Shaping a minibinder against a bacteriocin immunity protein

How can a small helical protein cover a surface that mixes nonpolar side chains, charged groups and exposed backbone? Burying nonpolar atoms is generally favorable, but a polar group stripped of water needs a new partner. The bacteriocin immunity protein from Lactiplantibacillus poses this problem to a 64-residue minibinder. All structures and binding effects described here are computed, and none is measured.

Target sequence: MLKNENAITLTTAIDVAYNDPAVQAVPELVQLLLKAAQALDCVADHHQVASQLNHDLATWGRAHTSGPAALDALYLATLKDSTGLAYQMPYQQA

Starting binder: SIDEEEIVKEMMEKVKGVEDEEEIKEIVIDVLEEELKEDEERMWDIMKILDRFKEEYEKERASQ

Predicted starting complex, target first:
């Protein structure tokens, strides 16, 4: 069963993850979340913020074999709000 | 349990003939939510499935 299937907006998902104690223990994740929150204050199109955050989370996740459970709902929320499959088919040239 | 190969196969079948990247995303997410509803949706599992889908999708388009 999907445990976080409710309609969590991007801002809410960032706030939930930022306040999670396990996330707070990982400075890299705190920095990613602060960057995204600041970007949301500055841009009209939150899909760009979602795309960048999704990429940053994936990059962090490729460098780590595990991490806080709070990232799971955040990752899915950023995937849903991103433009296309964001880091989606980057090799789809022609 | 999560069967990544079968999930990717379903994604490939459902996106066949779809050109719009946003529509492809909607299909992929729908499949993920359906197939993972009995499991914890771990970021790492989703990432792995999406990476496999991207590889298969690129192979398919290159072969056409």
């Amino acid at each position: 069963m999907l445990k976080n299937e409710n309609a969590i907006t991007l801002t809410t998902a960032i706030d939930v993850a930022y306040n999670d104690p396990a996330v707070q223990a990982v400075p890299e994740l705190v920095q990613l979340l602060l960057k995204a929150a600041q970007a949301l204050d500055c841009v009209a199109d939150h899909h760009q913020v979602a795309s960048q955050l999704n990429h940053d989370l994936a990059t962090w996740g490729r460098a780590h074999t595990s991490g806080p459970a709070a990232l799971d709902a955040l990752y899915l929320a950023t995937l849903k709000d991103s433009t296309g499959l964001a880091y989606q088919m980057p090799y789809q040239q022609a | 349990s999560i069967d990544e190969e079968e999930i990717v196969k379903e994604m490939m079948e459902k996106v066949k003939g779809v050109e719009d990247e946003e529509e492809i995303k909607e299909i992929v997410i729908d499949v993920l939510e359906e197939e993972l509803k009995e499991d914890e949706e771990r970021m790492w599992d989703i990432m792995k499935i999406l990476d496999r889908f991207k590889e298969e999708y690129e192979k398919e388009r290159a072969s056409q």

Each candidate carries mutations made in the reference, the best design so far, which is initially the starting binder. Target residues are labelled as such, and all others belong to the binder.

The first candidate combines I29→V, in helix 2 against target L79 and K80, with D39→E, at a loop position without lasting target contact. The pair is predicted to be binding-neutral. Valine reaches the same partners and E39 stays uninvolved, suggesting that isoleucine's extra carbon is dispensable.

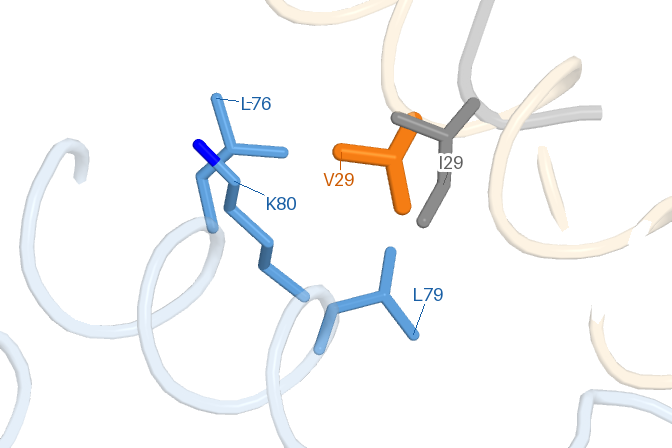
I29→V beside target L76, L79 and K80, with the old side chain gray, the new one orange and target residues blue. Dashes in these pictures mark polar contacts in a single prediction; some don't hold up in repeat predictions, and the text doesn't count them.

D39→I makes that same loop residue nonpolar. With this mutation, predicted affinity falls sharply. No reliable bound arrangement emerges, so contacts cannot explain the result. Since glutamate is tolerated, the loop may need a polar or acidic residue here.

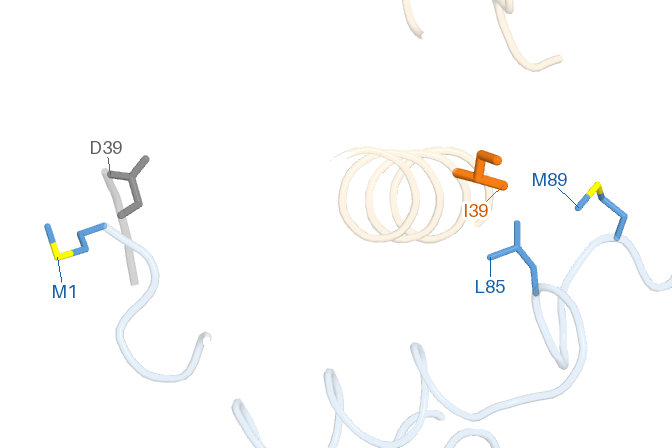
D39→I laid onto the reference's pose, with target M1, L85 and M89.

The next candidate carries K25→T, W44→Q and M47→L. K25, in helix 2, hydrogen-bonds to the backbone of target L79, K80 and S82. In helix 3, W44 covers target W60, G61 and T65 through G67 and bonds to the backbone of target G61 and H64, while M47 lies against target A58, G61, R62 and Y75. This binder is predicted to underperform the reference by far. It shifts on the target, and both sets of backbone bonds disappear. L47 keeps methionine's partners, so the other two mutations are the likelier causes.

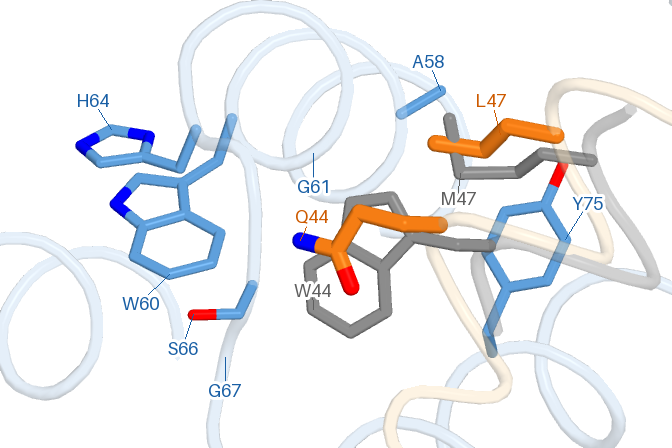
W44→Q and M47→L among target A58, W60, G61, H64 and Y75.

I24→F enlarges a helix 2 residue that grazes target L85. It probably makes no difference to modelled binding. The ring settles against target L85, but this extra packing apparently adds little.

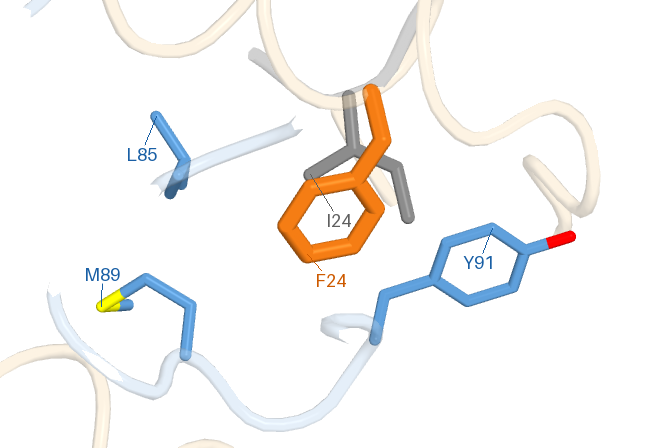
I24→F with target L85, M89 and Y91.

E33→I, D51→Q and K54→D alter three charged residues. E33 in helix 2 forms a salt bridge with target K80; in helix 3, D51 forms one with target R62, and K54 rests on target M89. The combination is a large predicted loss for binding. Both bridges vanish, and D54 scarcely reaches the target. Lost charge pairing and lost packing may both contribute.

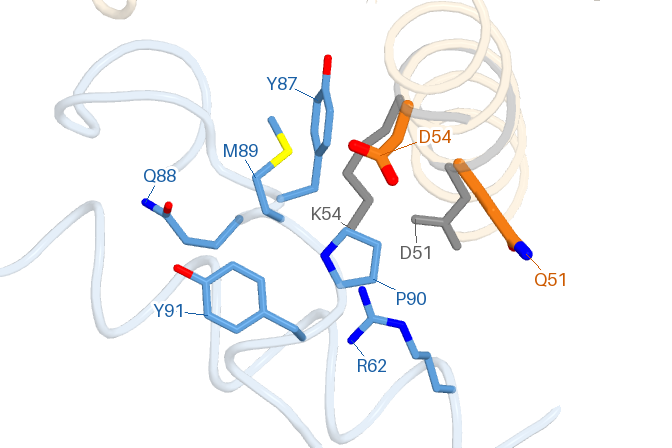
K54→D and D51→Q near target R62, Y87, Q88 and M89.

I29→R puts a positive charge where isoleucine meets target L79 and K80. With it, affinity is expected to decrease. Arginine retains only target K80, and K25 loses its backbone bonds to target L79 and K80. A long cation probably fits poorly so near two lysines.

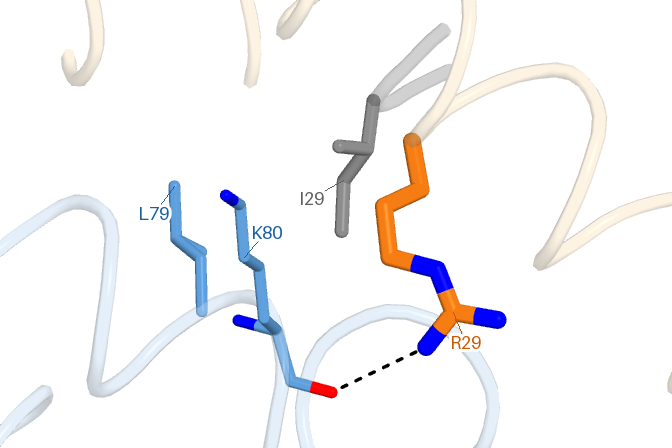
I29→R beside target L79 and K80.

K37→I and E38→D change helix 2 residues that have no persistent target partner. This binder matches the reference in predicted affinity. Neither new side chain engages the target, which likely explains the tolerance.

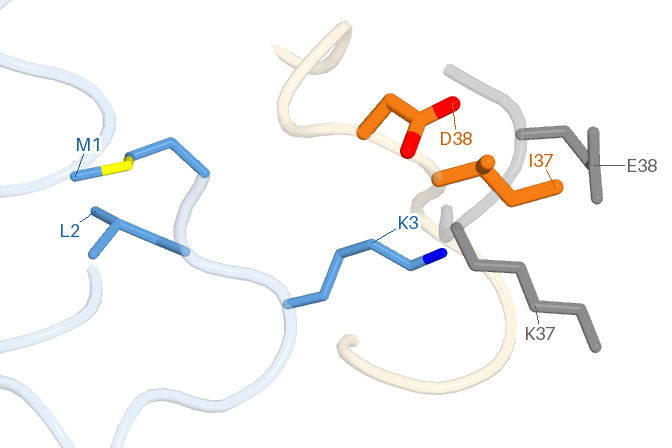
K37→I and E38→D with target M1, L2 and K3.

Y57→F removes a hydroxyl from a helix 3 residue that also lacks a stable contact. It is predicted to leave binding unchanged. Phenylalanine finds no partner either, and the hydroxyl appears unnecessary.

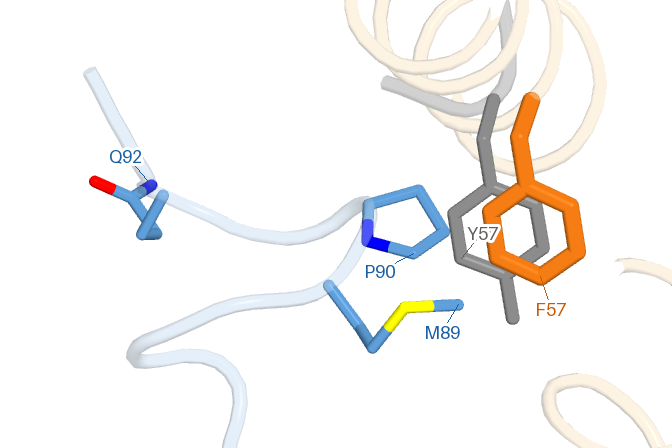
Y57→F with target M89, P90 and Q92.

E38→S, W44→H and I46→W change a noncontacting glutamate, the tryptophan beside target W60, and a helix 3 isoleucine touching target Y75. Together they are a predicted loss for binding. Histidine preserves the backbone hydrogen bonds but gives up target W60 and G67. W46 adds target D72 and L76, while S38 stays free. The smaller ring at 44 may be responsible, although bulk at 46 cannot be excluded.

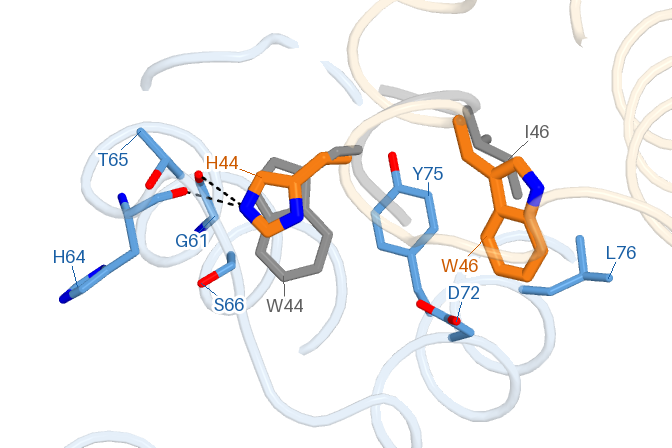
W44→H and I46→W among target G61, H64, D72, Y75 and L76.

M47→Y, Y57→L and E58→N all fall in helix 3, where M47 spans target A58, G61, R62 and Y75, Y57 is unengaged, and E58 brushes target M89. With these mutations, computed affinity decreases. Y47 bonds to the backbone of target G61 but leaves target A58 and R62, and W44 loses its backbone bonds. L57 and N58 contribute little contact, so the rigid tyrosine probably disturbs its neighbor.

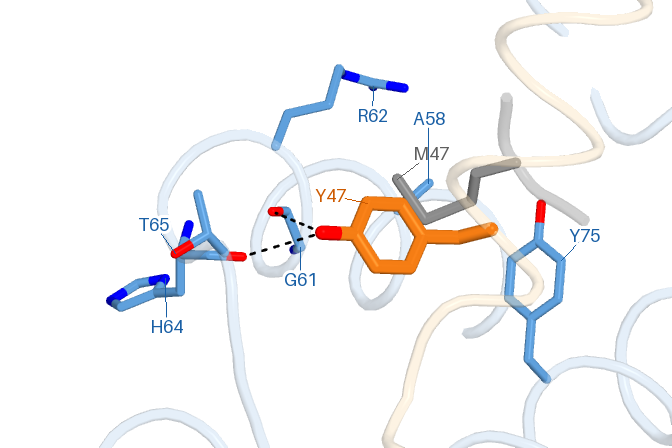
M47→Y among target A58, G61, R62 and Y75.

R42→Y accompanies K54→M. The loop residue R42 forms a salt bridge with target D72 and bonds to the backbone of target G67, while K54 touches target M89. This binder is predicted to underperform the reference. Tyrosine lies against target D72 and L76 without either polar interaction, a cost that may outweigh the added contact of M54 with target L85.

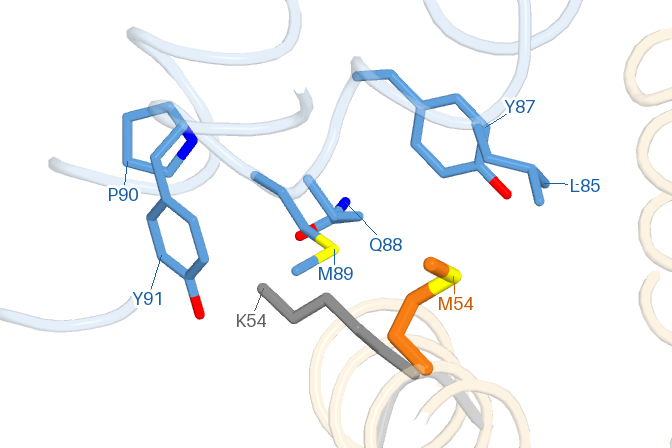
K54→M near target L85, Q88 and M89.

E41→L changes a loop residue that skims target D72 and L76, and K54→L replaces the lysine on target M89. The pair probably improves binding, according to the prediction, and becomes the new reference. L54 sits against target L85, L41 hardly meets the target, and the D51 salt bridge is lost. Nonpolar packing at 54 is a plausible cause, though neither mutation is tested alone.

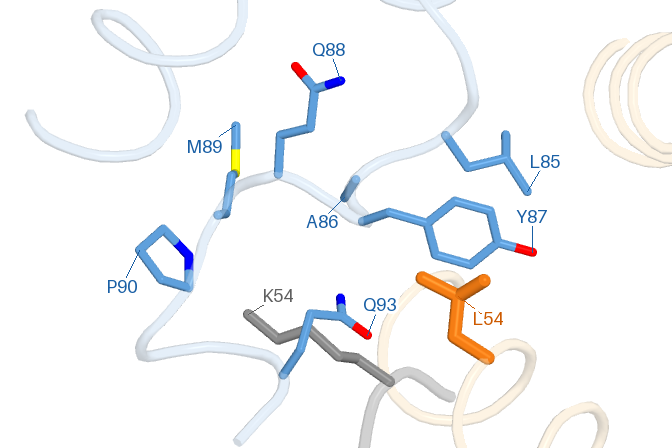
K54→L near target L85, Q88 and M89.

On this background, I46→M replaces the branched side chain touching target Y75. It is a predicted gain for binding and is carried forward. Methionine reaches target D72, Y75 and L76, and L50 now also meets target Y75. Tryptophan reached the same partners earlier, so methionine's advantage may include fitting them flexibly with little bulk.

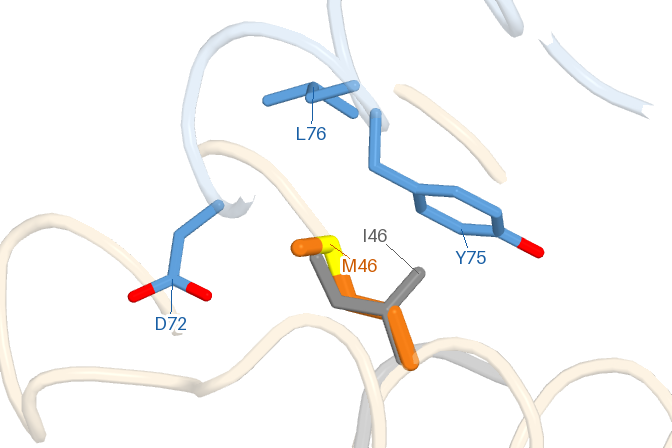
I46→M against target D72, Y75 and L76.

I29→V now returns alone at the contact with target L79 and K80. Affinity is expected to stay put, and the reference stands. Valine keeps both partners, which seems sufficient despite small contact changes nearby.

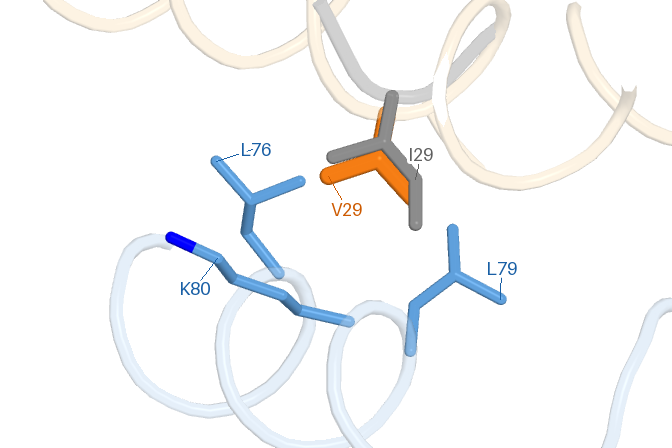
I29→V beside target L76, L79 and K80.

E21→D shortens an unengaged helix 2 residue, while R42→K replaces the arginine bonded to target D72 and the backbone of target G67 and P68. In the prediction, this binder matches the reference. Lysine loses those bonds, but D21 gains hydrogen bonds to the backbone of target L85 and A86. The effects may cancel.

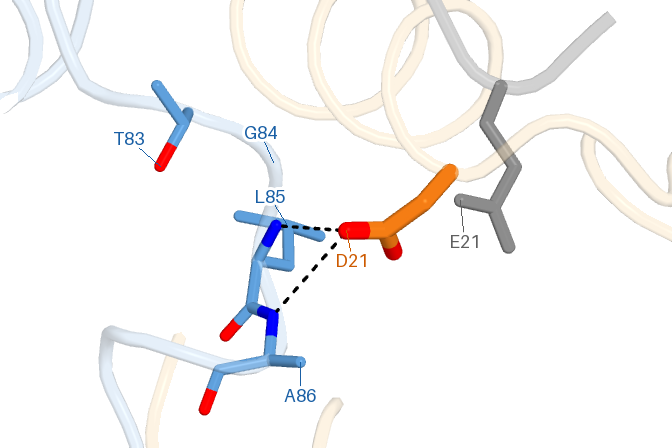
E21→D beside target T83, G84, L85 and A86.

K25→I, I29→Q and L41→M replace the backbone-binding lysine, its neighbor on target L79 and K80, and a leucine that grazes target D72. With these mutations, affinity is predicted to decrease. I25 touches only target M89, Q29 adds a backbone bond to target L79, and M41 remains peripheral. Isoleucine's side chain cannot donate lysine's hydrogen bonds, which is the likely cost.

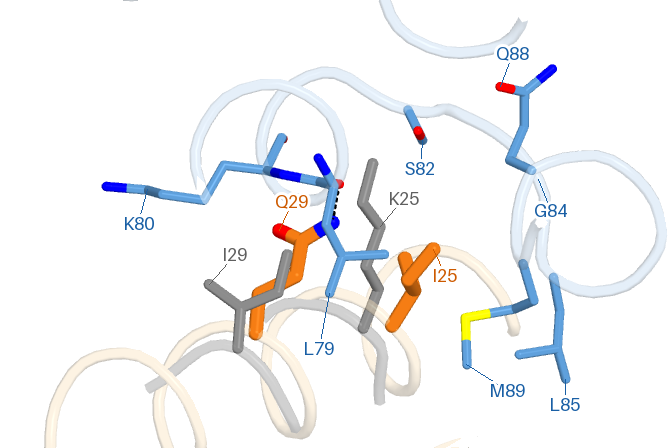
K25→I and I29→Q with target L79, K80, S82 and M89.

Another candidate joins I29→V, on target L79 and K80, with L36→N and E55→I. L36 in helix 2 lightly touches target L76, and E55 in helix 3 has no regular partner. The combination is a predicted gain for binding and becomes the reference. All three positions keep much the same contacts, so these do not explain the gain. Because I29→V alone is neutral, the benefit presumably involves one or both of the other mutations.

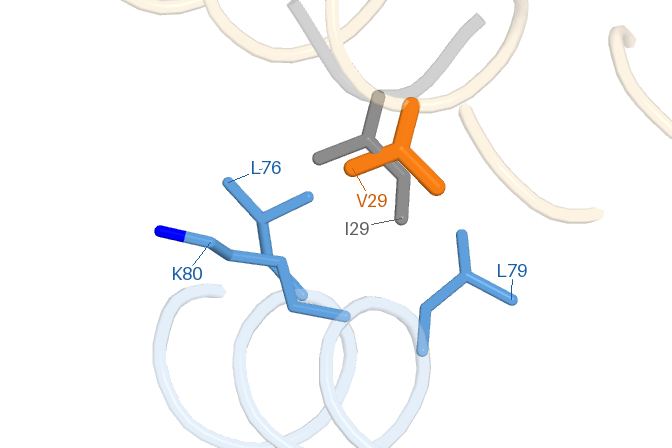
I29→V with target L76, L79 and K80.

The best design therefore carries I29→V, L36→N, E41→L, I46→M, K54→L and E55→I. It is predicted to bind far better than the starting binder, with a confidently modelled interface.

Final binder: SIDEEEIVKEMMEKVKGVEDEEEIKEIVVDVLEEENKEDELRMWDMMKILDRFLIEYEKERASQ

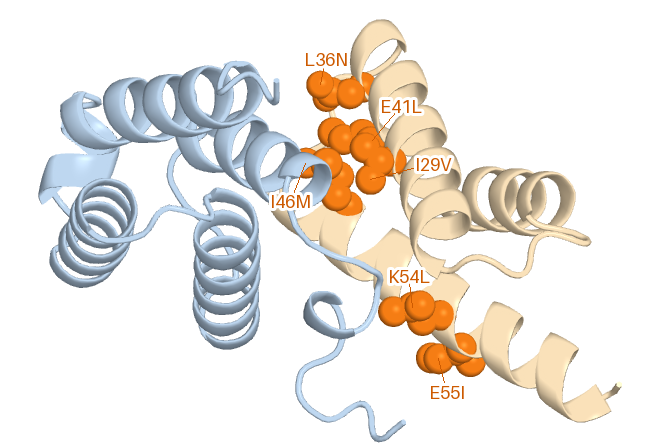
The final complex, with the target pale blue, the binder pale orange and side chains that differ from the start as orange spheres.

For this target, the predictions favor a binder that satisfies exposed backbone and covers the nonpolar surface alongside it. Lysine at 25 and tryptophan at 44 supply backbone hydrogen bonds, with the tryptophan adding broad packing. E33, R42 and D51 complement target K80, D72 and R62, respectively, although the latter two bridges can be lost without a net penalty when other changes accompany them. Flexible methionines at 46 and 47 suit the surface around target Y75, supported by the unvaried M43 and L50. Valine or isoleucine suits position 29, and leucine at 54 appears to suit target L85 and M89.

The predictions disfavor arginine at 29 and, strongly, isoleucine at 39, even though the original residue there makes no lasting contact. Less directly, the combined mutations argue against replacing K25, shrinking W44, placing tyrosine at 42 or 47, or removing the E33 and D51 salt bridges together while making position 54 acidic.